Fitting a nanobody to Pseudonocardia RidA

The site on this enamine deaminase, RidA from Pseudonocardia, mixes charges of both signs with small and nonpolar residues across helices and loops. A binder has to cover the nonpolar patches without stranding a charge away from water or a partner. Every structure and outcome here is computed, and none rests on measured affinity.

Target: MDGVIERRSGNLHPTSGYHHVTIANPGRLAFLAGQMPMDETGTQVVGVDDLDRQVDVTVEHTQKALAIAGARPEDVVRSVVYVVGDQAAAARAWHRFAESSIGAAFTSASTLLGVAALGFPDQLVELELTAALPPVA

Starting nanobody: EVQLVESGGGVVQPGGSLRLSCAASGSISGIDLMAWYRQAPGKQRELVALILSSGSTFSADSVKGRFTISRVNAKDTVYLQMNSLRPEDTALYYCYMYKYKNKKSSDYWGQGTLVTVSS

Numbering runs sequentially along each chain and follows no antibody scheme. Each step mutates the parent, the best design so far.

Step 1. Y98F removes the hydroxyl from CDR3's Tyr98, which lies against target Pro73 and Glu74 and hydrogen-bonds to the latter. The variant is predicted to be a much weaker hit than the parent. No reliable pose emerges. Perhaps a ring this close to a carboxylate is tolerated only with a polar tip.

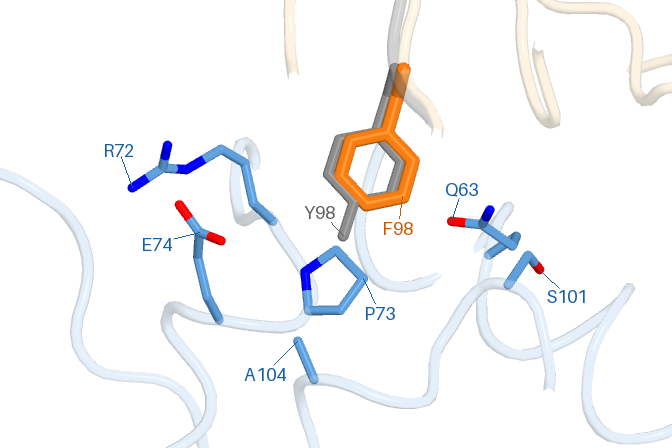
Y98F near target Arg72, Pro73 and Glu74, with the old side chain gray, the new one orange and target residues blue. Here and below, any dashes link polar atoms that lie close in one sampled model; the text counts only contacts that most of the models share.

Step 2. D32S shrinks and neutralizes Asp32 in CDR1, which rests on target Ser101. As I read the prediction, this is a non-event for binding, and the parent stays. Ser32 hydrogen-bonds to target Gln63 instead, and binder Leu52 picks up target Lys64. The charge seems dispensable.

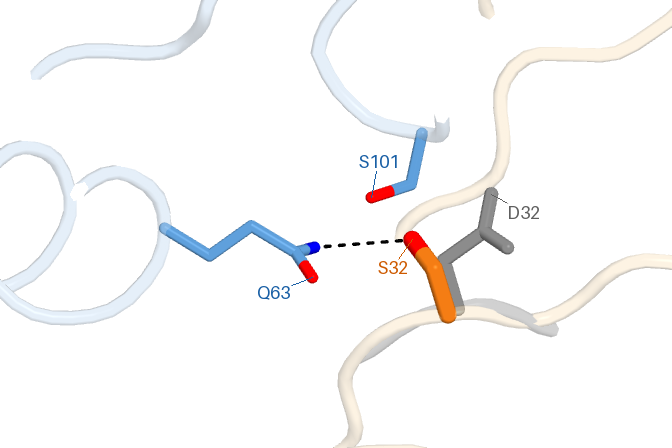
D32S with target Gln63 and Ser101.

Step 3. Y100H replaces CDR3's Tyr100, which covers target Ser101, Gly103 and Ala104. With histidine here, engagement will likely be impaired. The model settles on no trustworthy pose. The shorter side chain may cover this patch of small residues less well.

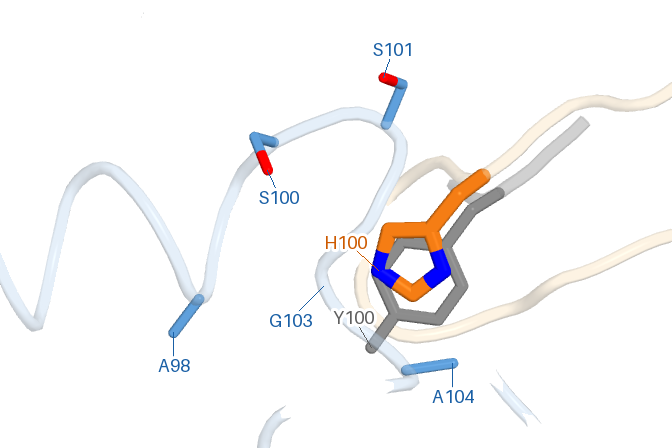
Y100H with target Ser101, Gly103 and Ala104.

Step 4. S56Y puts a large ring in place of Ser56, a CDR2 residue hydrogen-bonded to target Lys64. The computed result is a far weaker hit, with no dependable placement. Tyrosine probably cannot reproduce serine's short-range bond and may crowd the helix.

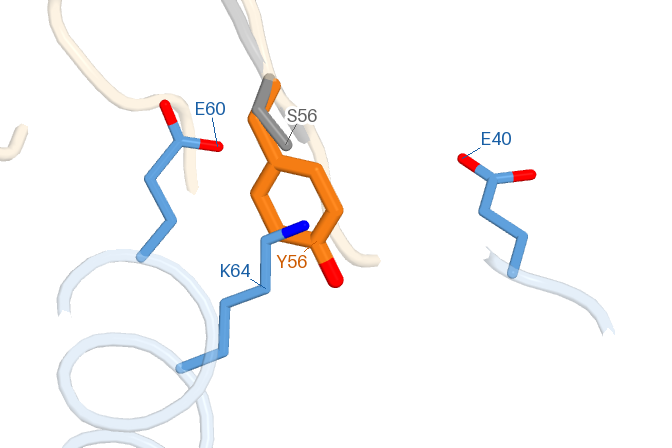
S56Y laid onto the parent's pose, near target Glu60 and Lys64.

Step 5. Y98L swaps the tyrosine on target Pro73 and Glu74 for an aliphatic side chain. I take the modelled effect on binding as neutral, so Tyr98 stays. Leu98 only grazes target Arg72 and Pro73. Binder Tyr100 gains target Ser100, while binder Gln44 and Ser105 lose their packing on target Val136 and Glu74, respectively. The hydrogen bond from position 98 thus looks nonessential, and the contacts do not explain why leucine fares so much better than phenylalanine.

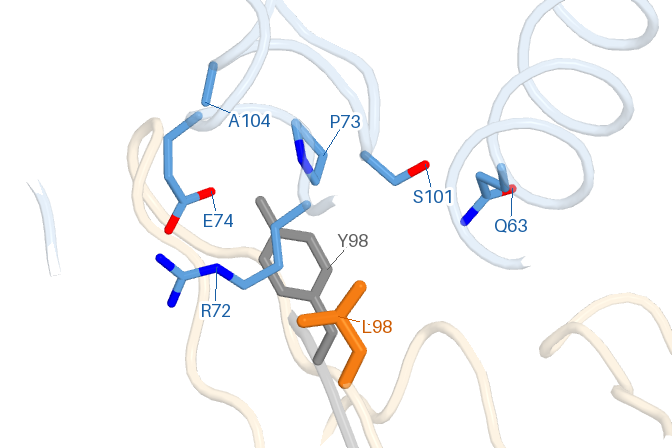
Y98L with target Arg72, Pro73 and Glu74.

Step 6. L52E introduces a charge at CDR2's Leu52, which sits against target Glu60 and Gln63. Engagement is expected to be severely impaired, and no convincing complex forms in the model. Lost nonpolar packing is a likely cause, possibly compounded by repulsion from Glu60.

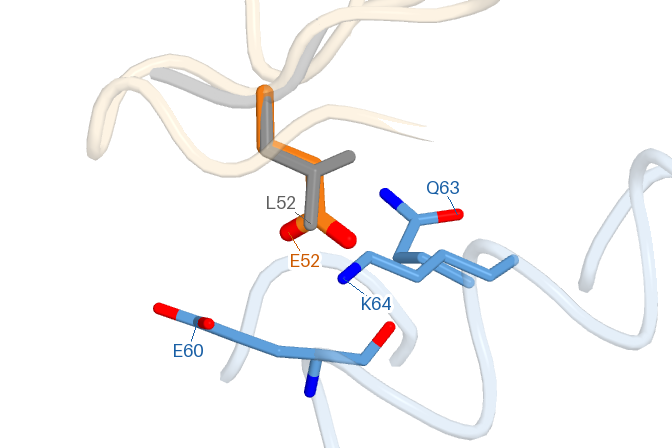
L52E laid onto the parent's pose, beside target Glu60, Gln63 and Lys64.

Step 7. S105N lengthens CDR3's Ser105, which touches and hydrogen-bonds to target Glu74. This gives a weaker predicted hit, and the pose becomes uncertain. An amide can also donate a hydrogen bond, but its reach and geometry may suit this carboxylate less well.

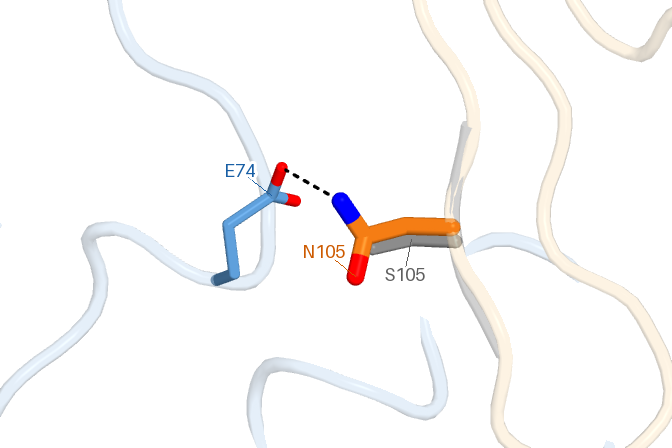
S105N with target Glu74.

Step 8. Y96W enlarges Tyr96 at the base of CDR3, where it only brushes target Arg72. I read the computed outcome as a large loss for binding. No pose is secure. With so little direct contact to lose, I suspect the indole disturbs the nanobody's own packing.

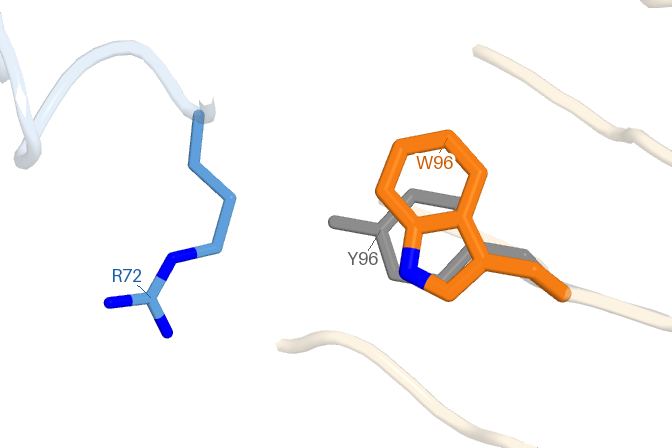
Y96W with target Arg72.

Step 9. M34P alters Met34 in CDR1, which has no persistent contact with the target. Engagement will likely be badly impaired, and the model cannot place the binder reliably. Proline removes a backbone NH and restricts the chain, which may distort the support for CDR1.

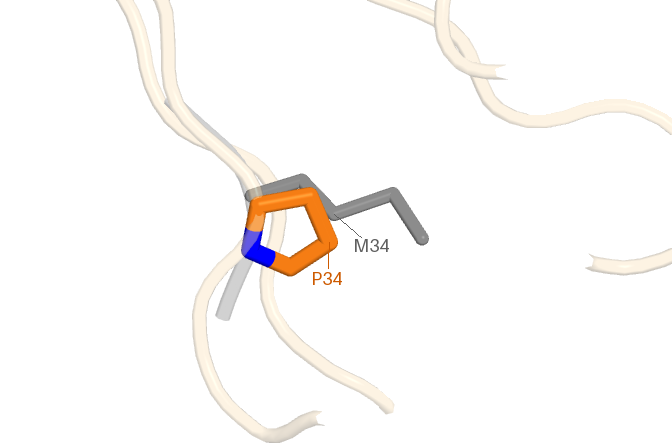
M34P, with no target residue close enough to draw.

Step 10. L52N replaces the leucine on target Glu60 and Gln63 with a neutral, polar residue of similar size. The variant is a much weaker hit by prediction, again without a credible pose. Since both glutamate and asparagine fare poorly, the shared problem is probably the loss of leucine's nonpolar surface.

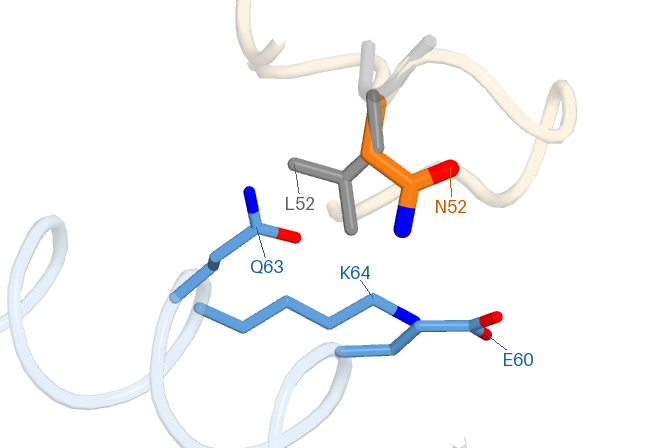
L52N with target Glu60, Gln63 and Lys64.

Step 11. Y100R puts a long, cationic side chain in place of the tyrosine covering target Ser101, Gly103 and Ala104. I count this as a predicted gain for binding, and it becomes the parent. Arg100 covers the same residues, while binder Ser105 loses its packing on target Glu74. No new salt bridge appears, so the contacts leave the gain unexplained, though a long, flexible chain may follow this surface better.

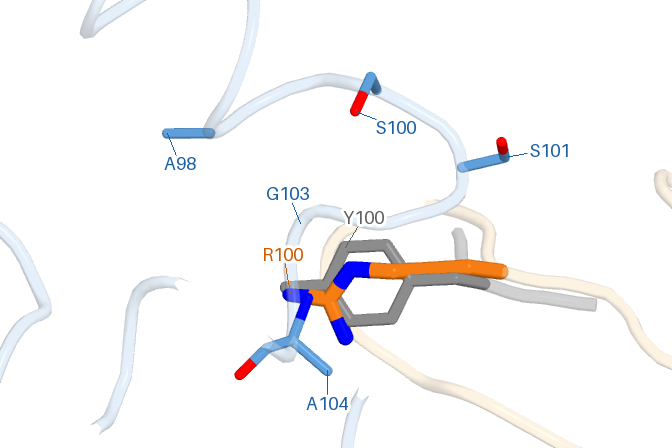
Y100R with target Ser101, Gly103 and Ala104.

Step 12. M34L exchanges the methionine that makes no steady target contact for a branched hydrophobic residue. Engagement is expected to be enhanced, and Leu34 is carried forward alongside Arg100. It also stays clear of the target. The benefit is presumably indirect, perhaps firmer packing beneath CDR1 without proline's backbone penalty.

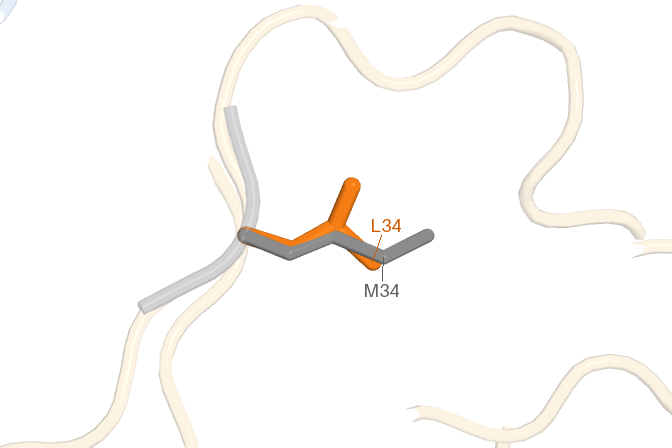
M34L, with no target residue near enough to show.

Step 13. F58D trades CDR2's Phe58, which lies on target Lys64 and Ile68, for a small acid. The variant is a stronger predicted hit and becomes the parent. Asp58 makes only glancing contact with those residues, and binder Gln44 loses target Val136. A negative charge near Lys64 may help, but no salt bridge is seen, so this remains a guess.

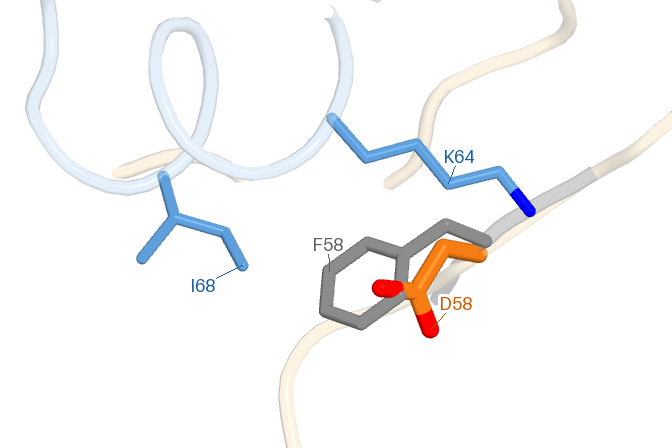
F58D with target Lys64 and Ile68.

Step 14. D32E adds a methylene to the aspartate resting on target Ser101. I read this as a modelled loss for binding, so Asp32 stays. Glu32 still meets Ser101, and binder Asp58 now packs against target Lys64, neither of which explains the drop. Given that serine is tolerated, the position may prefer a short side chain.

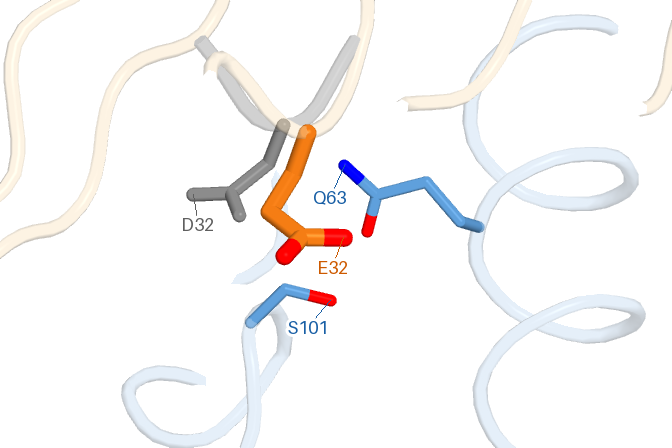
D32E with target Gln63 and Ser101.

Step 15. R100H shortens the arginine lying across target Ser101, Gly103 and Ala104. Engagement will likely be impaired, and Arg100 is kept. His100 touches the same residues, and binder Gln44 regains target Val136. Histidine now trails both tyrosine and arginine, which suggests that reach matters here even when the partners are unchanged.

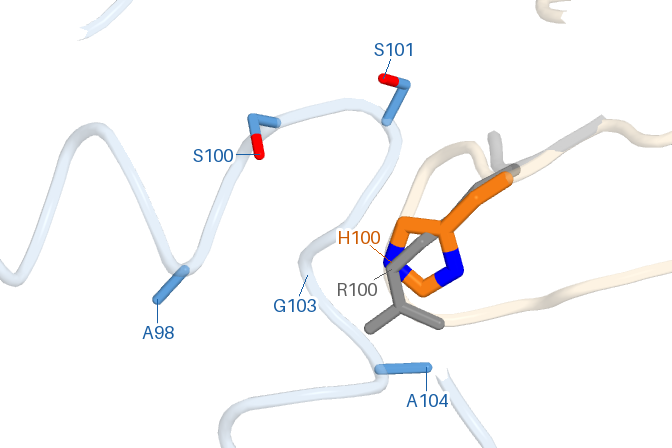
R100H with target Ser101, Gly103 and Ala104.

The best design is M34L/F58D/Y100R, predicted to bind far better than the starting nanobody and modelled with a confident interface.

Final nanobody: EVQLVESGGGVVQPGGSLRLSCAASGSISGIDLLAWYRQAPGKQRELVALILSSGSTDSADSVKGRFTISRVNAKDTVYLQMNSLRPEDTALYYCYMYKRKNKKSSDYWGQGTLVTVSS

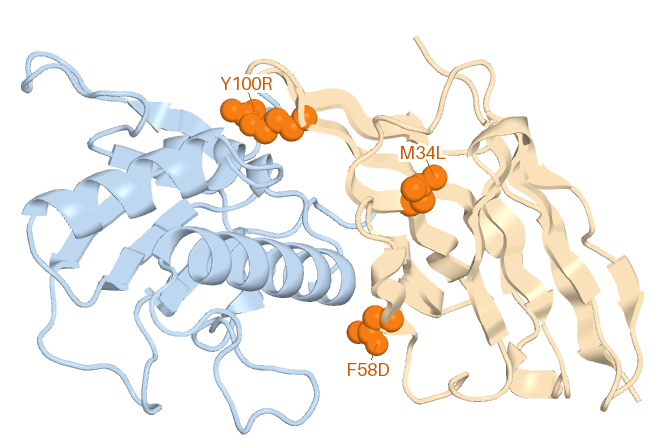
The final complex, with the target pale blue, the binder pale orange and the mutated side chains as orange spheres.

Along the target helix from Glu60 to Ile68, the predictions favor nonpolar packing flanked by small hydrogen-bonding groups. Binder Leu33, Leu47, Leu50 and Leu52 supply the packing, while Ser54 bonds to target Glu60, Ser56 to Lys64, and Tyr37 to the backbone of Ala67. Of these, only positions 52 and 56 are tested. Nearby, binder position 58 does better with aspartate than phenylalanine.

Around target Arg72 to Glu74, the modelled interface uses binder Asp107 for a salt bridge to Arg72, a small donor at 105 for Glu74, and tyrosine at 98, where leucine does about as well. The patch from target Ser101 to Ala104 favors a long side chain at binder position 100, arginine above all, and a short one at 32. Away from the contact surface, leucine is favored at binder position 34.

The predictions argue against polar replacements for binder Leu52, added bulk at 32, 56, 96 or 105, phenylalanine at 98, histidine at 100 and proline at 34.